Researcher: The target is bacterial ketosteroid isomerase.

Target sequence: MDLSNKAILEKANEAVTQGDNEGFLSYCTDDTEWTFVGDRVLQGKQAVREYMATAYVEPPKFRVENLMADGEFVIAIGEISMKDENGKMIDYTYCDVWRFRDGKMAELKAFVIVK

Starting minibinder: MSDFEKVKERLLRLIRSKAEKKTGEEREILEALAVFVEMIDEKNEYDMKSLIEIYKLVVKFMN

Predicted complex (target, then binder):
């Protein structure tokens, strides 16, 4: 009955797209580390919570095009749409590399390009 | 050709070579990654760091 890491990510994404940031975070380890490559590193669940509170003024819209699990890693490639500070929807292409530990998301390495 | 463009071209050749030897999800993710890499622009603040980290990712999935 254990969910695969791929299924866990899909459930976490469902939560956050409905505005349930704590639902997403429930699938993360307490020491989860998010690296936005070339930008910043968020260390720990509280840092991620604070980021989500300010960056996700409205729930992000994911369009996952490809999803693959390999061992403890899950790779997602797709598009994400978010509002900028002026309320304009900006489309991004993303590549997220998640590392899981014991069925929870322990590490994110995110690559993001404005379309 | 700049060092950025050389690294990008080598990465694209590697990704496409691996994709040709795969089917299903593995092939599809590698093809999507190649499209993503094509979009990386030297003028972006993520330019060389992104290429290097993606290079590492591709090496891990080279089996």
């Amino acid at each position: 009955m254990d969910l695969s890491n791929k299924a866990i990510l899909e459930k976490a994404n469902e939560a956050v797209t409905q505005g349930d940031n704590e639902g997403f975070l429930s699938y993360c380890t307490d020491d989860t580390e998010w690296t936005f490559v070339g930008d910043r590193v968020l260390q720990g669940k509280q840092a991620v919570r604070e980021y989500m509170a300010t960056a996700y003024v409205e729930p992000p819209k994911f369009r996952v095009e490809n999803l693959m699990a390999d061992g403890e890693f899950v790779i997602a490639i797709g598009e994400i749409s978010m509002k900028d500070e002026n309320g304009k929807m900006i489309d991004y292409t993303y590549c997220d590399v998640w590392r899981f530990r014991d069925g929870k998301m322990a590490e994110l390495k995110a690559f993001v390009i404005v379309k | 050709m700049s060092d950025f463009e050389k690294v990008k071209e080598r990465l694209l050749r590697l990704i496409r070579s691996k994709a040709e030897k795969k089917t299903g999800e593995e092939r599809e993710i590698l093809e999507a990654l190649a499209v993503f890499v094509e979009m990386i622009d030297e003028k972006n603040e993520y330019d060389m760091k992104s290429l290097i980290e993606i290079y590492k990712l591709v090496v891990k999935f080279m089996n």

Modeller: All structures and outcomes here are computed rather than measured, with each effect drawn from a comparison of predicted interfaces.

Researcher: In helix 3, binder F61 rests against target M68, D70 and I75. What does F61->I do?

Modeller: Computed binding goes up, and this variant becomes the running best. Isoleucine keeps target D70 and exchanges M68 and I75 for F73. A smaller, branched side chain may fit here more easily than a ring.

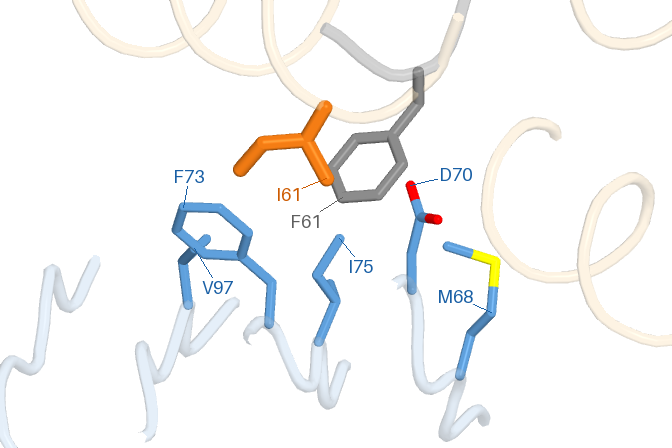
Binder F61->I near target M68, D70, F73, I75 and V97, with the old side chain gray, the new one orange and target residues blue. In every panel, a dashed line is a polar contact in that particular model; only those that persist from model to model count as bonds in the text.

Researcher: Binder M39, in helix 2, lies on target T93 and I113. How does M39->T fare?

Modeller: It is computed to be unfavorable, so methionine stays. Threonine loses target T93 and only grazes I113, probably because it is too short.

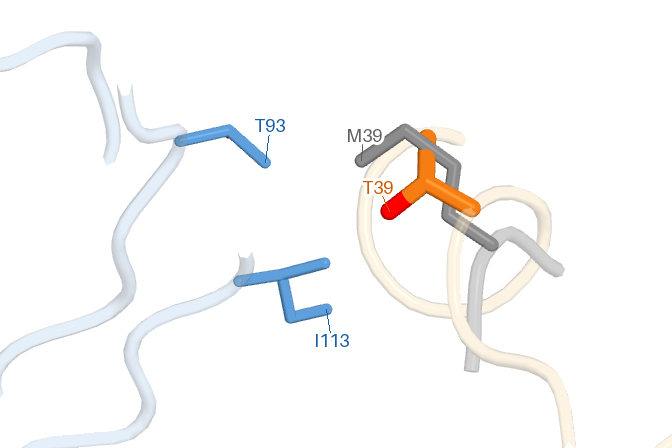
Binder M39->T beside target T93 and I113.

Researcher: What about L33->F, where the binder's helix 2 meets target I77?

Modeller: Computed binding goes down sharply, and leucine is retained. The ring touches target I77 and C95, while target F111 loses binder E53 and gains L57. The extra bulk may disturb how the neighboring helix sits.

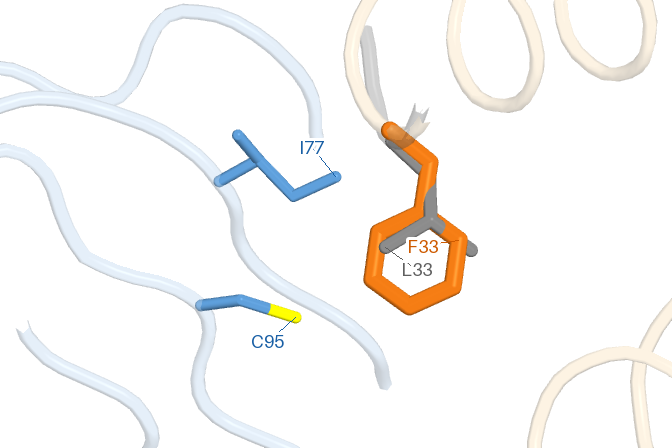
Binder L33->F beside target I77 and C95.

Researcher: Binder E25, also in helix 2, forms a salt bridge with target K6. What happens with E25->L?

Modeller: It is predicted to be very harmful and is dropped. The binder can no longer be placed reliably, so its new contacts are unknown. Leucine cannot pair with lysine's charge, which suggests that the salt bridge helps position the helix.

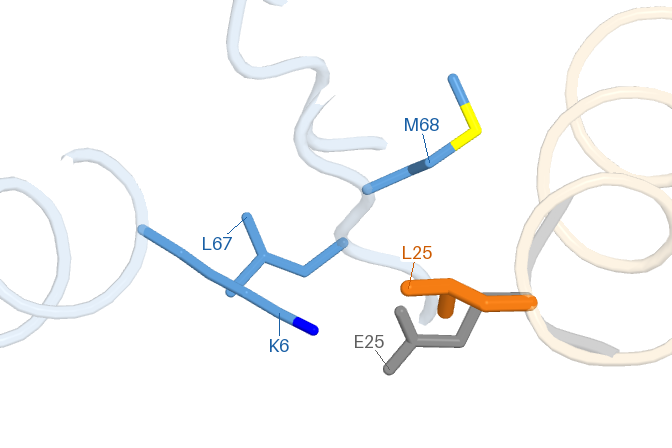
Binder E25->L, overlaid on the earlier design's pose, near target K6, L67 and M68.

Researcher: Binder Y46, in helix 3, touches target V112 and I113 and hydrogen bonds to the V112 backbone. How does Y46->K compare?

Modeller: It is superior by the score and joins the running best. Lysine lies against target loop residue G38, while binder K49 gains target V37 and binder S50 gains target F111. A flexible chain in place of the ring may let this part of the helix settle closer.

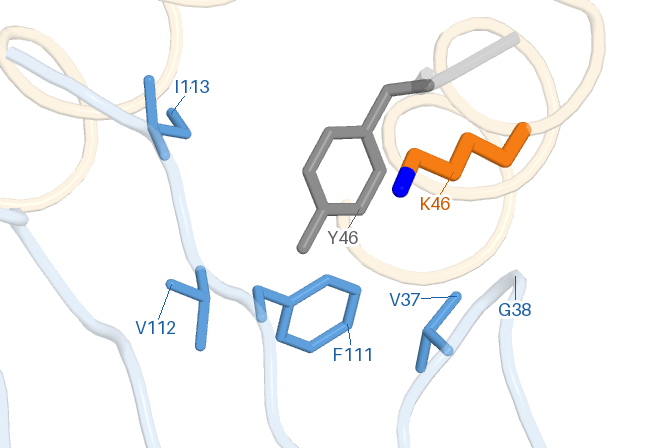
Binder Y46->K among target V37, G38, F111, V112 and I113.

Researcher: In helix 2, binder E26 leans on target M68. What does E26->Q change?

Modeller: Computed binding goes up, so glutamine is carried forward. It only brushes target M68 and D70, and binder I61 loses its contacts with target D70 and F73. Packing does not explain the gain, but removing a negative charge near the acidic D70 might.

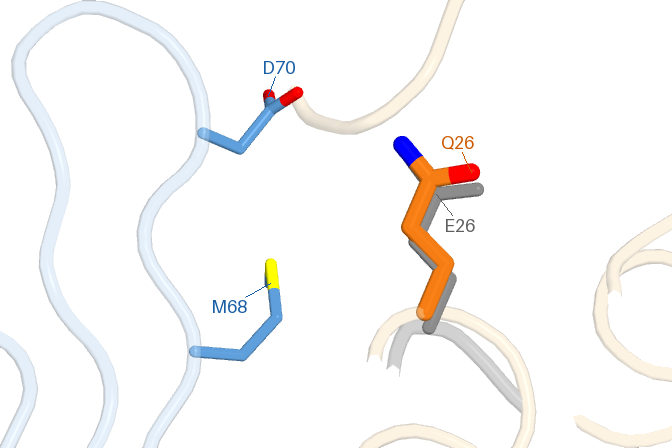
Binder E26->Q beside target M68 and D70.

Researcher: I40->L/M62->F alters two binder loop residues. I40 touches target I113, while M62 touches target M68 and makes a backbone hydrogen bond to D70. What is the result?

Modeller: The pair is predicted to be helpful, and both enter the running best. L40 stays on target I113, and F62 covers target M68 and I75. Binder E25 gains target M68, binder F36 gains target V112, and binder Q26 hydrogen bonds to target D70. Better hydrophobic packing is plausible, though neither replacement can be credited alone.

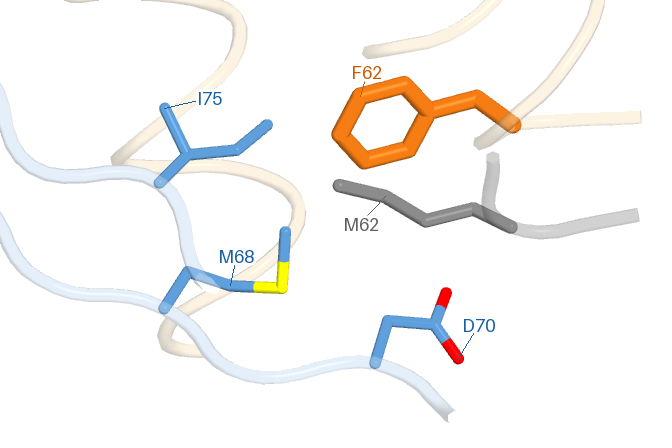
Binder M62->F near target M68, D70 and I75.

Researcher: Binder F36, in helix 2, spans target strand residues T93, Y94, C95, F111, V112 and I113. What follows from F36->K?

Modeller: The variant is inferior by the score, so phenylalanine remains. Lysine forms salt bridges with target E65 and E79, touches I77 and T93, and hydrogen bonds to T93, while binder L57 loses target F111. The polar bonds apparently cannot make up for uncovering a largely hydrophobic patch.

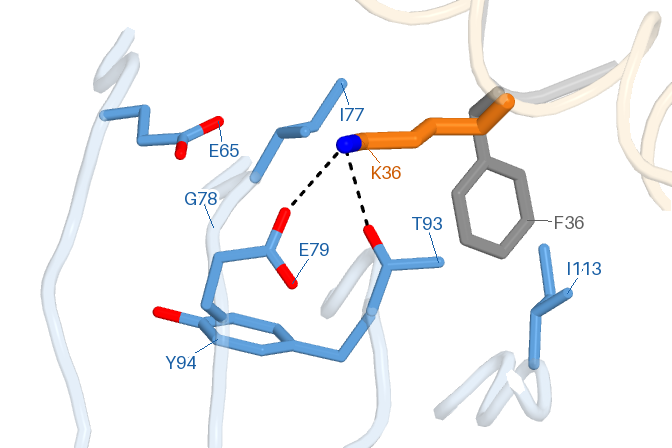
Binder F36->K with nearby target residues including E65, I77, E79 and T93.

Researcher: And E53->M, where the binder's helix 3 contacts target V37 and F111?

Modeller: Computed binding is about level, and glutamate stays. Methionine keeps both contacts and adds target K109, while binder K49 loses target V37. The negative charge seems dispensable here.

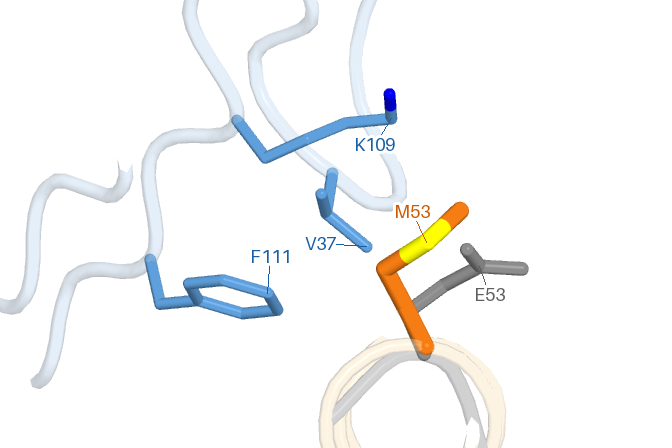
Binder E53->M beside target V37, K109 and F111.

Researcher: Binder I29, in helix 2, nestles among target N66, M68, I75 and I77. Does I29->M matter?

Modeller: It is predicted to be harmless, but is not adopted. Methionine adds target L67, and binder I61 gains target I75. However, binder E25, A32 and F36 lose target M68, I77 and V112 respectively, so gains and losses may cancel.

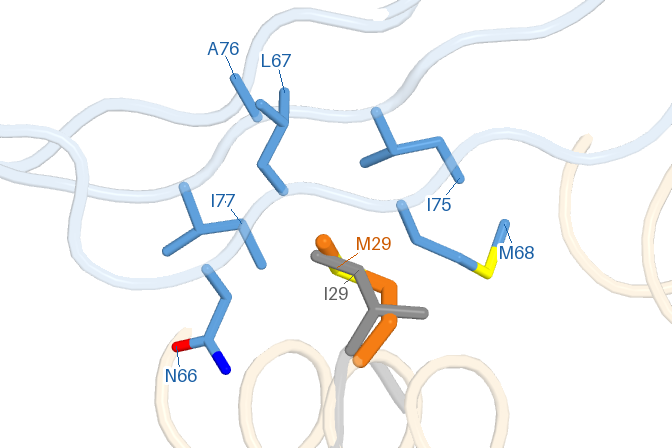
Binder I29->M among target N66, L67, M68, I75, A76 and I77.

Researcher: Binder loop residue L40 sits on target I113. What about L40->V?

Modeller: Computed binding goes down, so leucine is kept. Valine still touches target I113, while binder F36 loses target V112. The shorter side chain may fill this space less well.

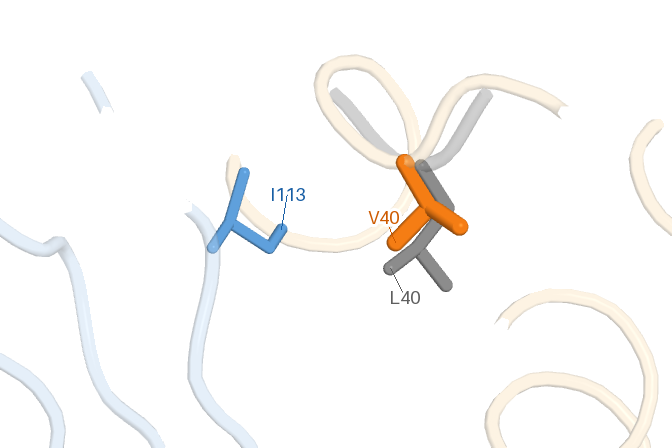
Binder L40->V beside target I113.

Researcher: Binder F36 covers the target patch around C95 and F111, and binder I61 now touches target F73. How does F36->L/I61->R turn out?

Modeller: It is far inferior by the score, and neither replacement is kept. No dependable bound arrangement emerges. Shrinking the aromatic side chain in helix 2 and adding a charge in helix 3 could each weaken hydrophobic packing, but their effects cannot be separated.

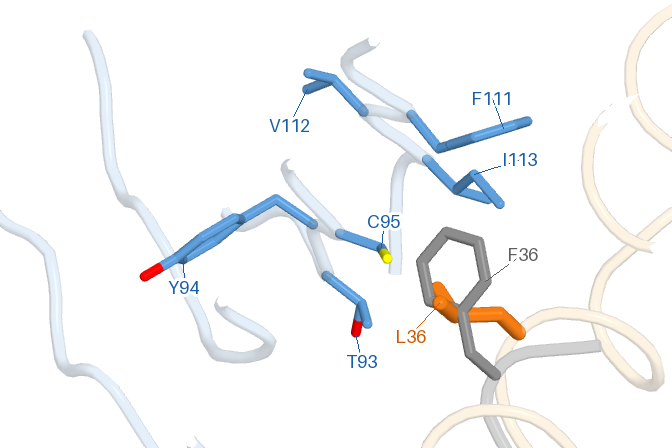
Binder F36->L near target T93, Y94, C95, F111, V112 and I113.

Researcher: I61->F returns the binder's starting residue to helix 3, where isoleucine contacts target F73. What does it do in this setting?

Modeller: It is predicted to be harmful, and isoleucine remains. The ring touches target F73, but binder K60 loses that residue, binder L57 loses target F111, and binder Q26 loses its hydrogen bond to target D70. Both comparisons at this position suggest that the ring crowds its neighbors.

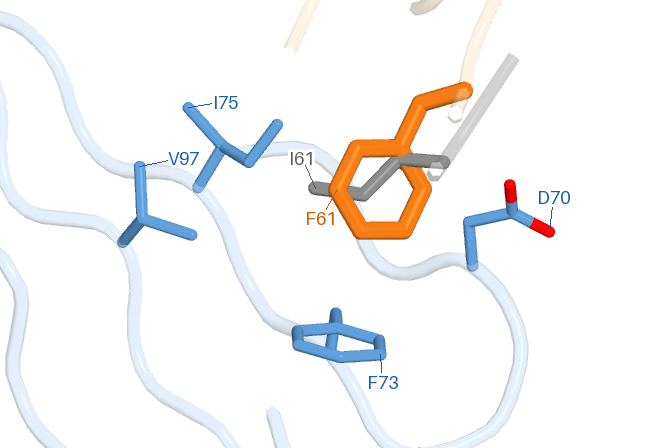
Binder I61->F near target D70, F73, I75 and V97.

Researcher: Binder K60, in helix 3, also lies against target F73. What comes of reversing its charge with K60->E?

Modeller: Computed binding hardly moves, so the running best stands. Glutamate keeps target F73 and forms a salt bridge with R99, but sits near the target's acidic E72. Attraction and repulsion may offset each other.

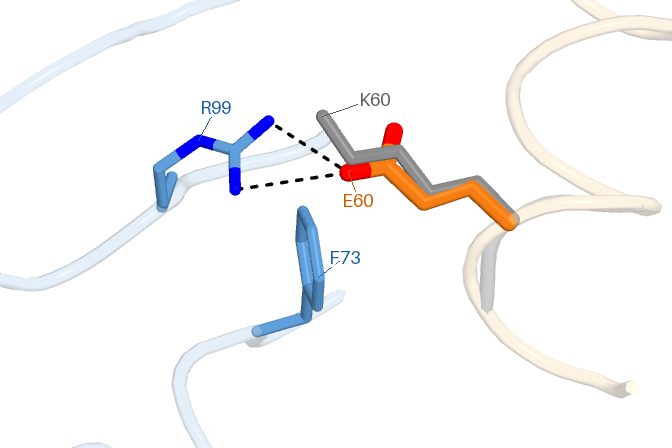
Binder K60->E beside target F73 and R99.

Researcher: Earlier in that helix, binder K49 touches target V37. How about K49->L?

Modeller: It is computed to be neutral, and lysine stays. Leucine holds the same contact, while binder K46 loses target G38. Either side chain can probably supply the hydrocarbon surface needed here.

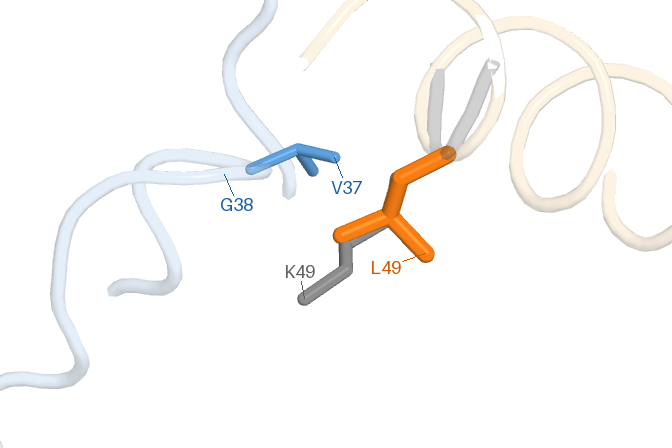
Binder K49->L beside target V37 and G38.

Researcher: What does K60->F do where the binder's lysine meets target F73?

Modeller: The variant is about equal by the score and is not carried forward. Phenylalanine also touches target F73, with no new partner. Since lysine, glutamate and phenylalanine fare alike, this position appears tolerant.

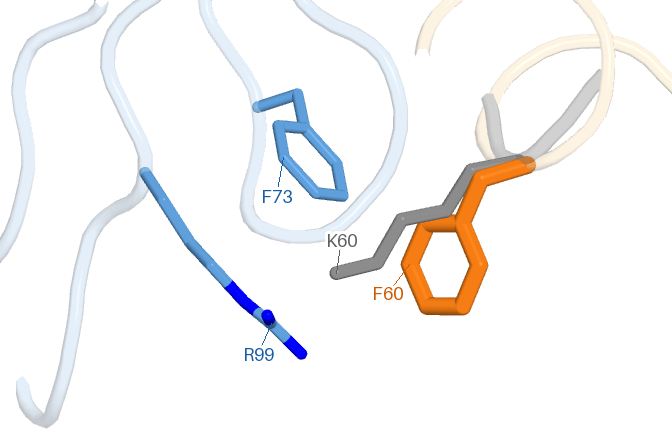
Binder K60->F beside target F73 and R99.

Researcher: In helix 2, binder I29 contacts target N66, M68, I75 and I77, and binder M39 contacts target T93 and I113. What about I29->F/M39->K?

Modeller: Together they are computed to be unfavorable, and both are dropped. F29 adds target A76, while K39 loses target T93. Binder L57 gains target I75 and binder F62 gains a backbone hydrogen bond to target D70, but binder Q26 loses its bond to D70, and binder A32 and F36 lose target I77 and V112 respectively. The bulkier ring, the new charge or both could be responsible.

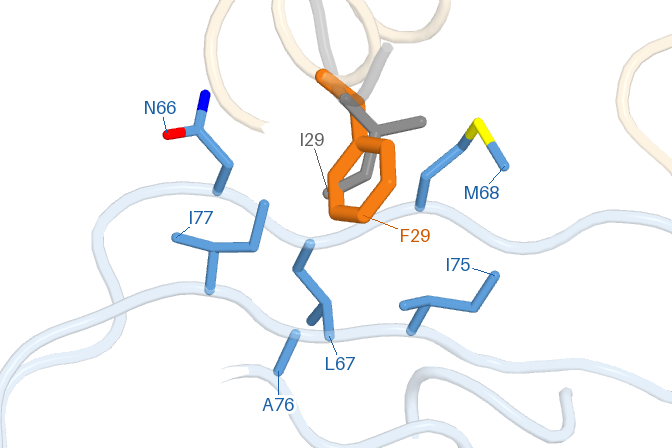
Binder I29->F among target N66, L67, M68, I75, A76 and I77.

Researcher: And L40->F, in the binder loop resting on target I113?

Modeller: Computed binding is essentially unchanged, so leucine stays. Phenylalanine keeps target I113, while binder F36 loses target V112. Valine causes that same loss, so its poorer result more likely reflects its small size.

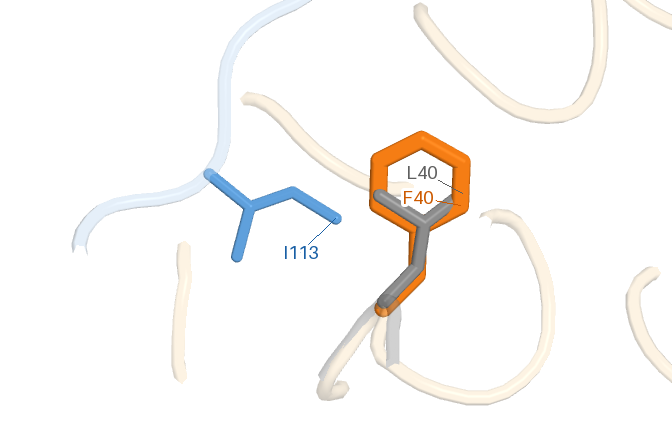
Binder L40->F beside target I113.

Researcher: Which design is best overall?

Modeller: The one carrying E26->Q/I40->L/Y46->K/F61->I/M62->F. It is far superior to the start by the score, and its interface is predicted with confidence.

Its sequence: MSDFEKVKERLLRLIRSKAEKKTGEQREILEALAVFVEMLDEKNEKDMKSLIEIYKLVVKIFN

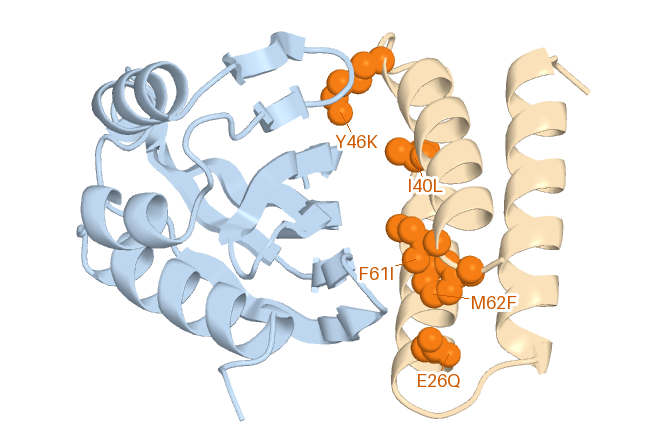
The whole final complex, with the target pale blue, the binder pale orange and side chains that differ from the start as orange spheres.

Researcher: What does this target want from a binder?

Modeller: The predictions favor two helices laying hydrophobic side chains across the target's strands. On binder helix 2, that means an aromatic F36 over the patch around target C95 and F111, isoleucine or methionine at 29, leucine at 33, and a long M39 reaching target T93 and I113. Among polar residues, they favor binder E25 paired with target K6 and a neutral Q26 beside target D70.

Elsewhere on the binder, they favor lysine over tyrosine at 46, a compact isoleucine at 61, and leucine or phenylalanine at 40. F62 is supported only together with L40. Positions 49, 53 and 60 tolerate the replacements tried without a computed gain.

The predictions argue against leucine at binder position 25, lysine at 36, short side chains at 39 or 40, and phenylalanine at 33 or 61. An added contact or salt bridge seems to help little when the surrounding packing suffers.